Biochemist: A phenylalanine near the start of the target chain sits against both helices of this 68-residue minibinder. The target is an NTP pyrophosphohydrolase MazG-like domain-containing protein from Pediococcus.

Its sequence is: MDKDEFKKIMDNAFEQAMEANLLYDAVKNIKKWGAERGITDGDPSRQLNKLTEELGELAEGFNKRVPEQVKDSLGDMFVVMTLFAEQNGLDINDCIQSAYDTIKDREGKNVDGVFIKKEDLEK

The binder starts as: NKESREERYRRQALAGLTLLIRIYFLYKQAEAVVEDDGISDKEFERESKKILKDTADAFKDFKRAINQ

The predicted pose of the binder on its target:
């Protein structure tokens, strides 16, 4: 490894640290926003209805090739999921980590853009 | 419970700040090693390996602290 390679690795590490901090800041700000407005102590069933609505908007944006709608719908779904988790005494960060821990060592193959686990391939 | 929620928030915020501070200092150490025109190949390999290990440890500690 030479100095140029080492510098690139450390530049990337610094950027990764900044990006990680920005993501956790976004989640933090959403939680604060919801708590300040009393949403966190509210009825979670409204968030489920809102999540279904946003999924519909995501599908519409994708099918009609409206990139701005896809971006907005994905962001809004994340906001809804964060608030719903808080309303149920969960932390969205823990939920995401648990999902990744489940799949991180899963064996399988990419089939037409969808990961198919090994057990389902051998049937 | 608001007290439990606020404790989790503080822990996660502190973890993010800690990672950024640790990586910043490691980055400055890396800068010094890269800018040292007199460093030998053996010293460079030793110092860069240590900095990379400490960098990996900082991210590992962050992940653990966030997911407590």
């Amino acid at each position: 490894m030479d100095k140029d390679e080492f510098k690139k690795i450390m530049d990337n590490a610094f950027e990764q640290a900044m990006e990680a901090n920005l993501l956790y800041d976004a989640v933090k700000n959403i939680k604060k926003w919801g708590a300040e407005r009393g949403i966190t102590d509210g009825d979670p069933s409204r968030q489920l209805n809102k999540l279904t609505e946003e999924l519909g908007e995501l599908a519409e944006g994708f099918n009609k090739r409206v990139p701005e709608q896809v971006k907005d719908s994905l962001g809004d779904m994340f906001v809804v999921m964060t608030l719903f988790a808080e309303q149920n005494g969960l932390d969205i960060n823990d939920c995401i980590q648990s999902a990744y821990d489940t799949i991180k060592d899963r064996e399988g193959k990419n089939v037409d853009g969808v990961f198919i686990k090994k057990e389902d391939l051998e049937k | 419970n608001k007290e439990s929620r606020e404790e989790r928030y503080r822990r996660q915020a502190l973890a993010g700040l800690t990672l950024l501070i640790r990586i910043y200092f490691l980055y400055k150490q890396a800068e010094a090693v890269v800018e040292d025109d007199g460093i030998s190949d053996k010293e460079f390999e030793r110092e860069s390996k240590k900095i990379l290990k400490d960098t990996a440890d900082a991210f590992k500690d962050f992940k653990r602290a966030i997911n407590q």

How do they meet?

Structural biologist: Every structure and binding outcome here is a computed prediction, not a measurement. The binder's helices lie along the target from Phe6 through Met10, Phe14 and Ala17 to Tyr24, and its N-terminal end approaches the target's Glu86 and Asp91. Each step is compared with the parent, the best design so far.

Biochemist: What happens to binding when the binder carries G16A and E31M?

Structural biologist: Binding probably improves, and this becomes the parent. Both positions lie in the first helix. Gly16 only grazes the target's Asn21, whereas Ala16 rests against the target's Tyr24. Glu31 has no lasting partner, but Met31 lies along the target's Lys7. Added nonpolar contact may outweigh the salt bridges that binder Arg8 loses, though neither substitution can be credited alone.

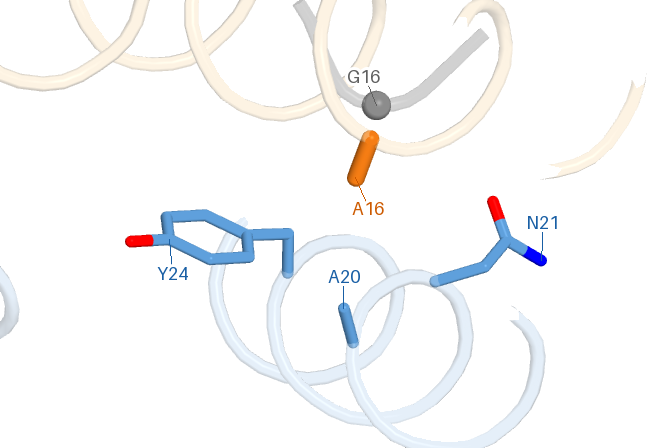
G16A beside target Ala20, Asn21 and Tyr24, with the old residue in gray, the new in orange and the target's residues in blue. Each close-up shows one of several predicted models, with close polar atoms joined by dashes; the discussion ignores those that don't recur across predictions.

Biochemist: Do A30Q and F62M weaken binding?

Structural biologist: Yes, severely, the prediction says, so the parent stays. Its Ala30 sits against target Phe6 and Met10, and Phe62, in the second helix, covers target Ala20 and Tyr24. The variant cannot be placed reliably on the target, so there are no new contacts to show which substitution does the harm.

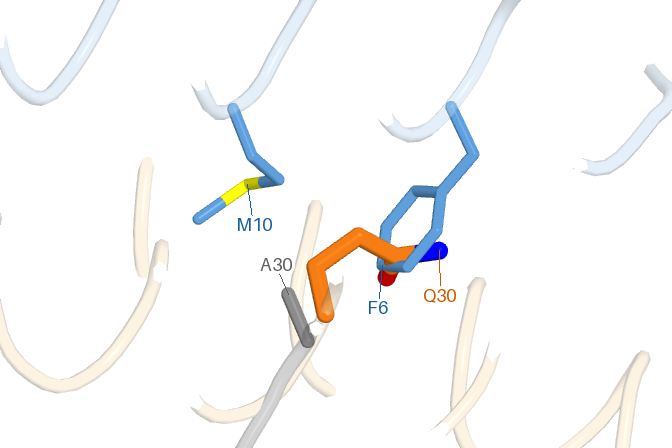
A30Q near target Phe6 and Met10, with the variant laid onto the parent's pose.

Biochemist: Do Y9A and Y27H impair binding?

Structural biologist: No, they improve predicted binding, and both carry forward. In the first helix, Ala9 keeps the tyrosine's contact with target Lys31 but gives up Lys28. His27, like Tyr27, touches target Met10 and Phe14 and hydrogen-bonds to Asp11, so a smaller ring serves the same partners. Binder Arg8 also regains its salt bridge to target Asp91, which may contribute.

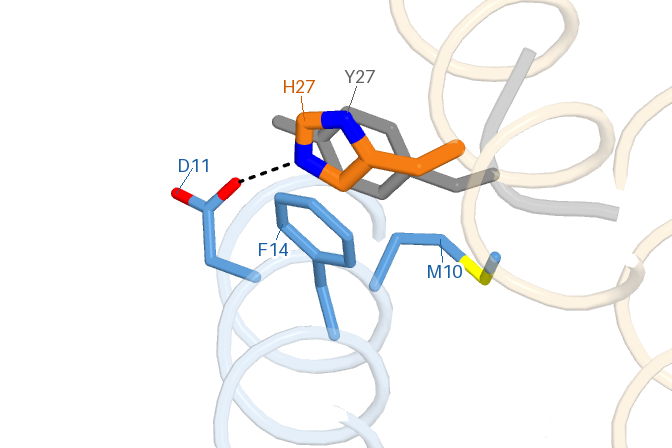
Y27H with target Met10, Asp11 and Phe14.

Biochemist: What happens with L20W?

Structural biologist: Binding probably stays level, and the parent keeps Leu20. Midway along the first helix, either side chain reaches target Phe14, Ala17, Met18 and Asn21. The large indole finds no additional partner, which may be why its bulk buys nothing.

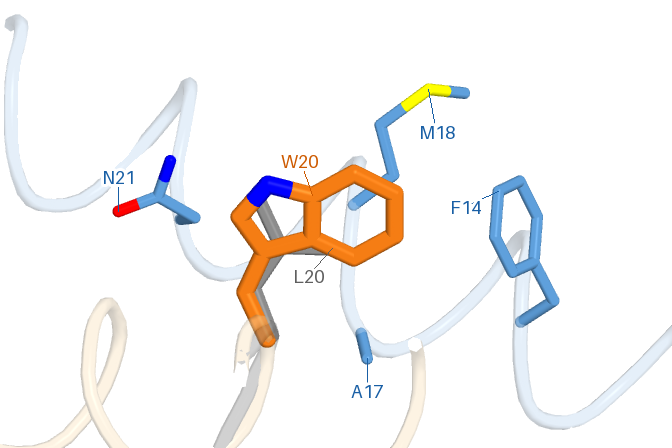
L20W with target Phe14, Ala17, Met18 and Asn21.

Biochemist: Do A9Q and R10W weaken binding?

Structural biologist: Yes, they are predicted to, and both are dropped. Gln9 still touches target Lys31 and adds a hydrogen bond to Glu86. Arg10 only brushes target Lys28, and Trp10 finds no stable partner. These contacts do not explain the decline, but an extra hydrogen bond evidently guarantees no gain.

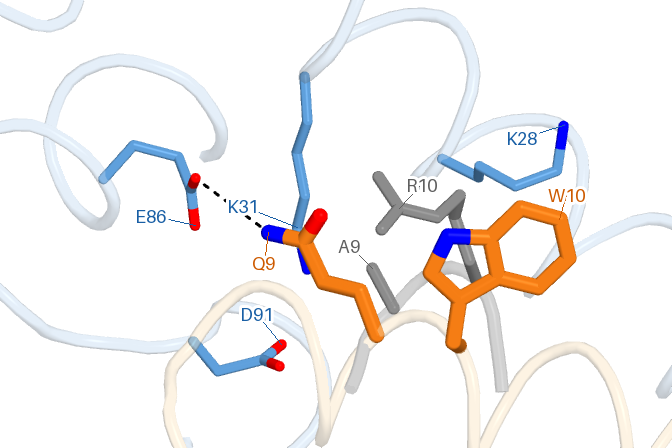
A9Q and R10W with target Lys28, Lys31, Glu86 and Asp91.

Biochemist: Do R8E and H27L impair binding?

Structural biologist: Yes, modelled binding is impaired, so the parent stands. Arg8 forms salt bridges with target Asp91 and Asp94, while Glu8, sharing their charge, holds neither. Leu27 preserves the packing against target Met10 and Phe14 but cannot hydrogen-bond to Asp11. Either lost polar interaction could matter.

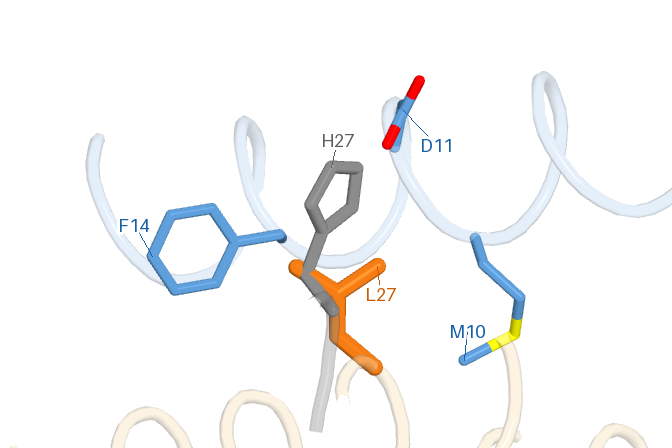
H27L with target Met10, Asp11 and Phe14.

Biochemist: How does binding respond to Q12E and L19I?

Structural biologist: It probably deteriorates sharply, and neither is kept. In the first helix, Glu12 touches target Tyr24 just as Gln12 does, but brings a negative charge near the target's Asp91. Ile19, branched closer to the backbone, only skims the target's Ala17, where Leu19 packs. Binder Arg8 also loses its bridge to Asp91. Repulsion and poorer fit are both plausible causes.

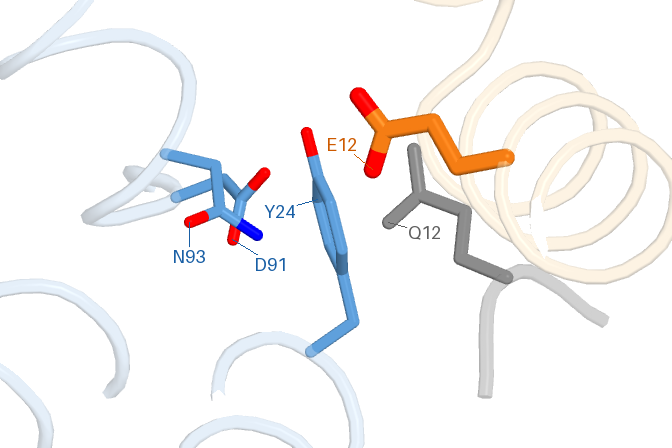
Q12E with target Tyr24, Asp91 and Asn93.

Biochemist: Does A16H weaken binding?

Structural biologist: Yes, in the prediction it does, so Ala16 stays. The alanine nestles against target Asn21 and Tyr24, while histidine keeps only Tyr24. Binder Arg5, Ala9 and Gln12 lose contacts too, suggesting that the ring is too bulky here and nudges this end of the helix away.

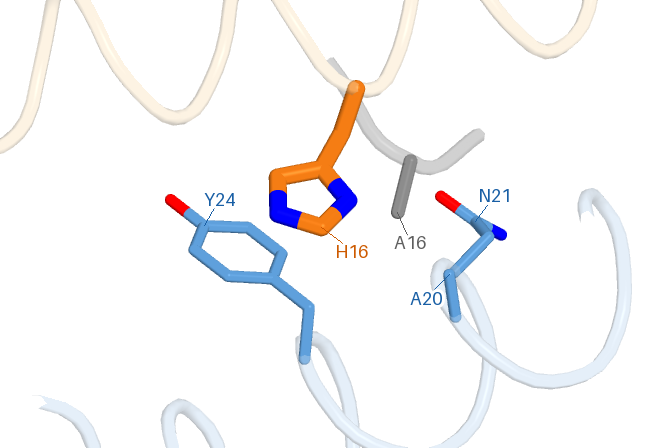
A16H with target Ala20, Asn21 and Tyr24.

Biochemist: Do A13T and S48Y impair binding?

Structural biologist: Yes, binding is expected to suffer, and the parent is unchanged. Thr13 retains the alanine's contact with target Lys28. In the second helix, Tyr48 touches target Phe6 as serine does and also reaches Met1. However, binder Ala9 and Val34 let go of target Lys31 and Lys7, respectively, so one or both larger side chains may shift how the binder sits.

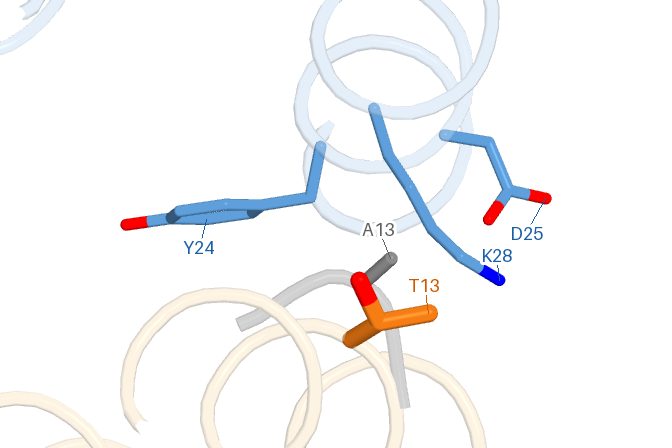
A13T with target Tyr24, Asp25 and Lys28.

Biochemist: What happens when the binder carries L20R and F62M?

Structural biologist: Binding probably deteriorates a great deal, and both are discarded. Arg20 gains a salt bridge to target Asp25 and a hydrogen bond to the backbone of Ala20, but abandons leucine's contacts with Phe14, Ala17 and Asn21. Met62 loses target Tyr24 and hardly reaches Ala20. The new polar bonds apparently cannot replace that packing. F62M has now appeared in two large setbacks, which casts suspicion on it without isolating it.

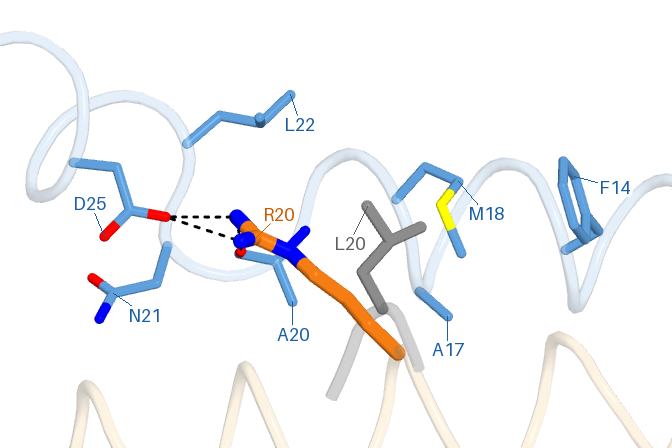
L20R with target Phe14, Ala17, Met18, Ala20, Asn21 and Asp25.

Biochemist: Do R10D and Y24F weaken binding?

Structural biologist: No, they are predicted to strengthen it, giving a new parent. Asp10, like arginine, only brushes target Lys28, and binder Phe24 meets target Phe14 as the tyrosine does. The contacts offer no clear explanation. An acid may suit the nearby target lysines, or a ring without a hydroxyl may suit the nonpolar patch.

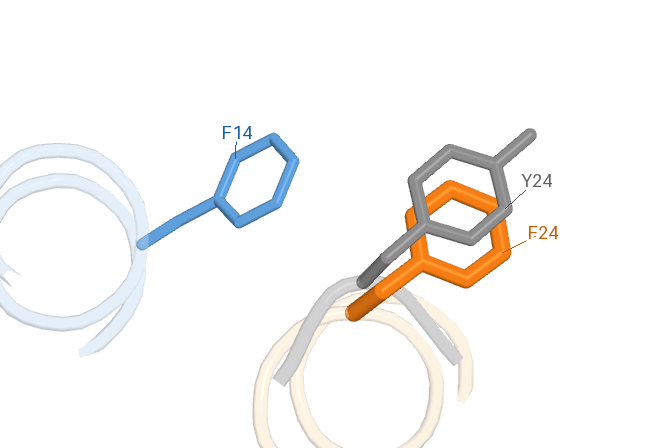
The binder's Y24F with target Phe14.

Biochemist: Does I23W impair binding?

Structural biologist: Yes, computed binding is badly impaired, so Ile23 remains. From the first helix, it fits among target Ala13, Phe14 and Ala17. Tryptophan loses Phe14, while binder Thr55 and Phe59 lose target Met10 and Ala13, respectively. The indole seems too large for this central spot and may prop the second helix away.

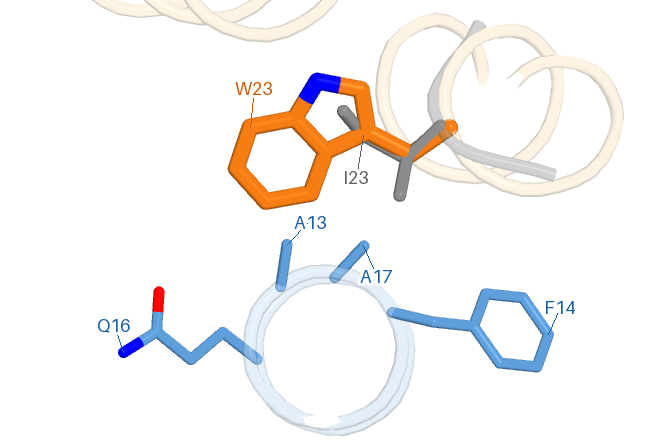
I23W with target Ala13, Phe14, Gln16 and Ala17.

Biochemist: What does D54E do to binding?

Structural biologist: Binding probably stays level, and the substitution is not retained. Neither acid at this second-helix position engages the target consistently, so lengthening it while keeping its charge plausibly matters little.

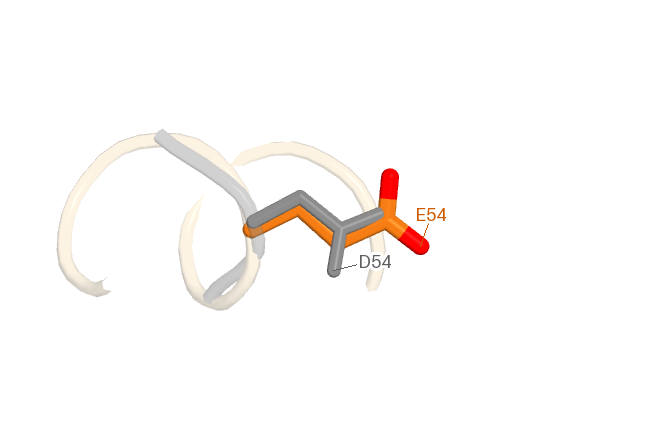
D54E, with no target residue close enough to be drawn.

Biochemist: Do A9I and L26Q weaken binding?

Structural biologist: Yes, that is the prediction, and the parent stays. Ile9 packs against target Lys28 and Lys31, which Ala9 now only grazes, while position 26 remains at the fringe of target Met10. The contacts leave the loss unexplained. Leu26 might support the binder's own fold, but that is conjecture.

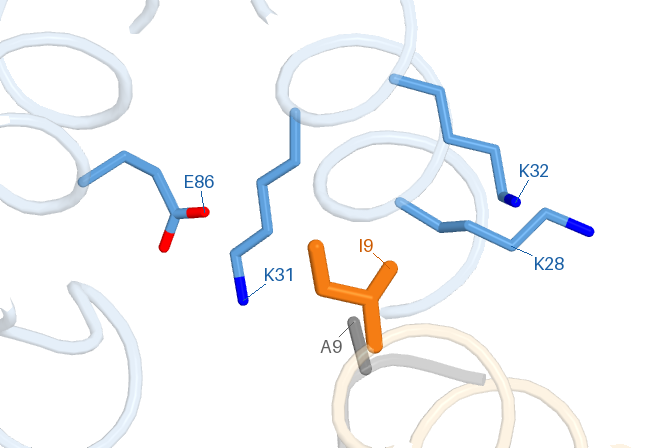
A9I with target Lys28, Lys31, Lys32 and Glu86.

Biochemist: Do D36H and F59T impair binding?

Structural biologist: No, predicted binding is left intact, though neither is adopted. Loop residue 36 hydrogen-bonds to target Lys3 through its backbone, which histidine also supplies. In the second helix, Thr59 gives up phenylalanine's contacts with target Ala13 and Gln16, so those look dispensable in this combination.

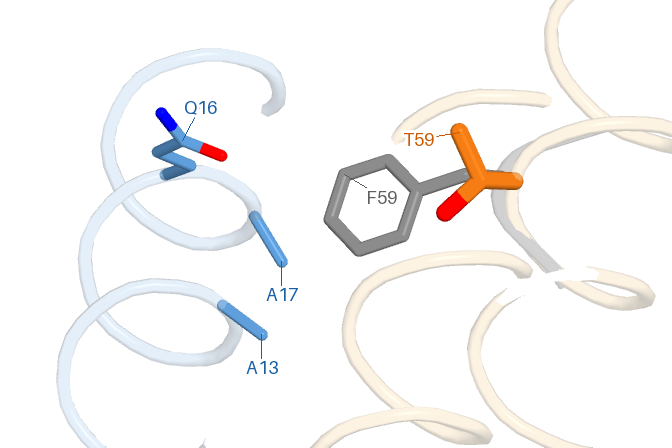
F59T with target Ala13, Gln16 and Ala17.

Biochemist: What happens with V34Q and S48L?

Structural biologist: Binding probably deteriorates drastically, so both are rejected. The parent's Val34, at the end of the first helix, lies against target Phe6 and Lys7, with a backbone hydrogen bond to Lys3. Binder Ser48 also touches Phe6. The variant has no trustworthy placement to inspect. Crowding at 48 would fit the earlier setback involving tyrosine, but neither case isolates that position.

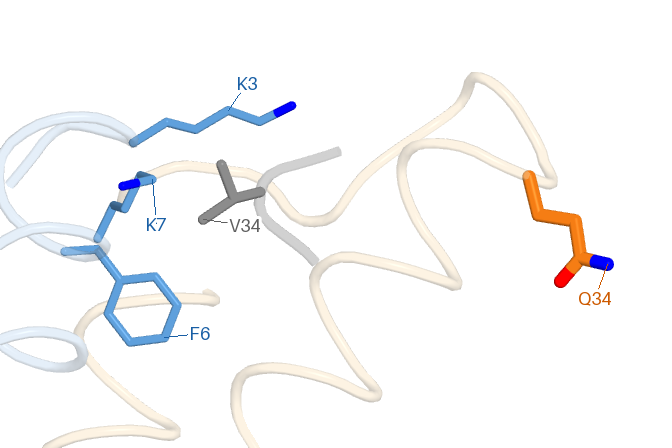
V34Q near target Lys3, Phe6 and Lys7, with the variant laid onto the parent's pose.

Biochemist: Do V34R and D36E weaken binding?

Structural biologist: No, modelled binding looks unaffected, and the parent is kept. Arg34 trades valine's contacts with target Phe6 and Lys7 for packing along Lys3 and a salt bridge to Asp4, and it hydrogen-bonds to the Lys3 backbone. Glu36 loses the loop's bond to Lys3. Gains and losses may cancel at this edge of the site.

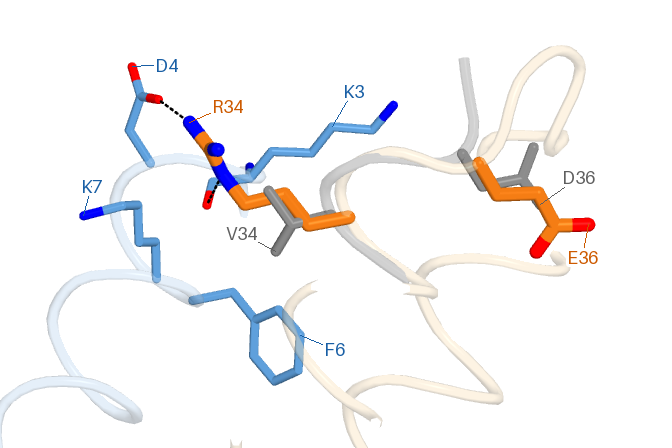
V34R and D36E with target Lys3, Asp4, Phe6 and Lys7.

Biochemist: Does E6L impair binding?

Structural biologist: No, it improves predicted binding and joins the parent. Near the start of the first helix, Glu6 has no persistent partner, whereas Leu6 lies against target Lys31 and Lys32. Lysine has a long hydrocarbon stem beneath its charged tip, and leucine likely benefits from covering it. Binder Arg5 also gains a hydrogen bond to the backbone of target Glu86.

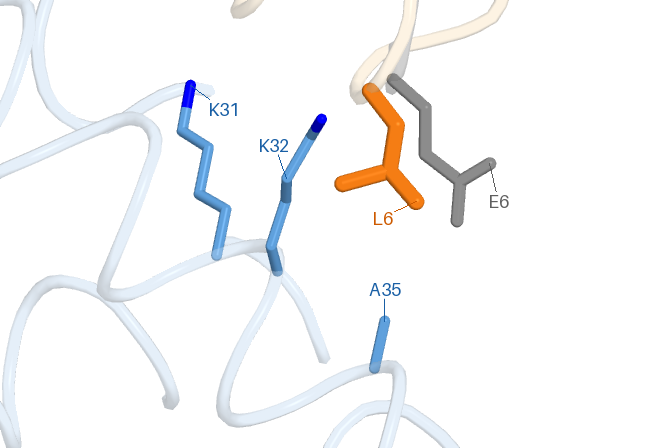
E6L with target Lys31, Lys32 and Ala35.

Biochemist: What happens when the binder carries R8K and A30E?

Structural biologist: Binding probably stays level, so the parent stands. Lys8 keeps arginine's salt bridges to target Asp91 and Asp94, suggesting that either positive side chain serves. Glu30 still touches target Phe6 and Met10, but sits near the like-charged Asp11, and binder His27 loses its contacts with Met10, Asp11 and Phe14. The contacts do not reveal why this costs so little.

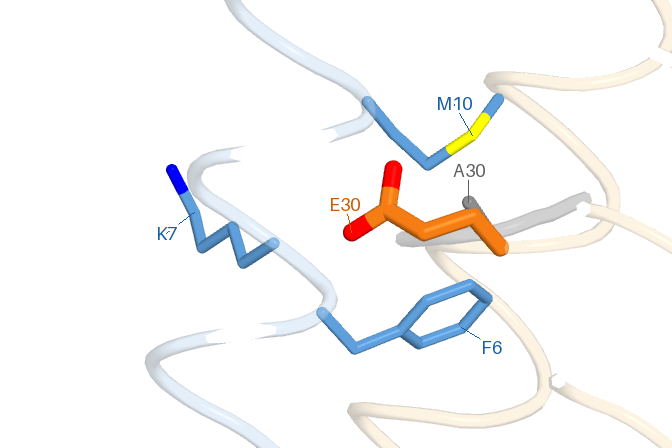
A30E with target Phe6, Lys7 and Met10.

Biochemist: Which design comes out best overall?

Structural biologist: The one carrying E6L, Y9A, R10D, G16A, Y24F, Y27H and E31M. It is predicted to bind far better than the starting design, and its interface is modelled with confidence.

Its sequence is: NKESRLERADRQALAALTLLIRIFFLHKQAMAVVEDDGISDKEFERESKKILKDTADAFKDFKRAINQ

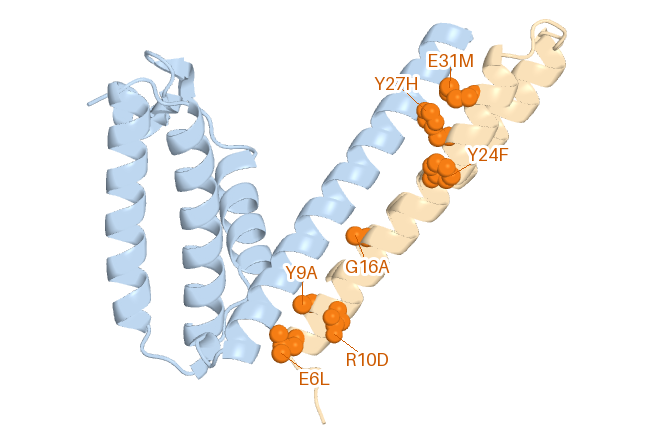
The whole final complex, with the target in pale blue, the binder in pale orange and the side chains that differ from the start as orange spheres.

Biochemist: So what does this target want from a binder?

Structural biologist: The predictions favor closely fitted, mostly nonpolar cover from the target's Phe6 to its Tyr24. Binder Ala30, Val33, Val34, Phe44, Ser48, Ile51 and Leu52 surround Phe6, with Met31 on the neighboring target Lys7. Binder Leu19, Leu20, Ile23 and Phe24 cover the patch around target Phe14 and Ala17, while His27 combines packing with a hydrogen bond to target Asp11. The target's Tyr24 is met by a small Ala16 and an aromatic Phe62.

At the charged end, they favor a positive residue at binder position 8 facing target Asp91 and Asp94, and leucine at 6 against the lysine stems. Alongside sit a small Ala9 and Asp10, which forms a salt bridge with target Lys32 in the final model.

The clearest thing to avoid is a bulky ring at binder position 16 or 23. Paired substitutions also argue, less certainly, against acids at 8 or 12, isoleucine at 19, arginine at 20, larger residues at 48 and methionine at 62. Overall, the predictions favor preserving the snug center and adding nonpolar contact at its edges.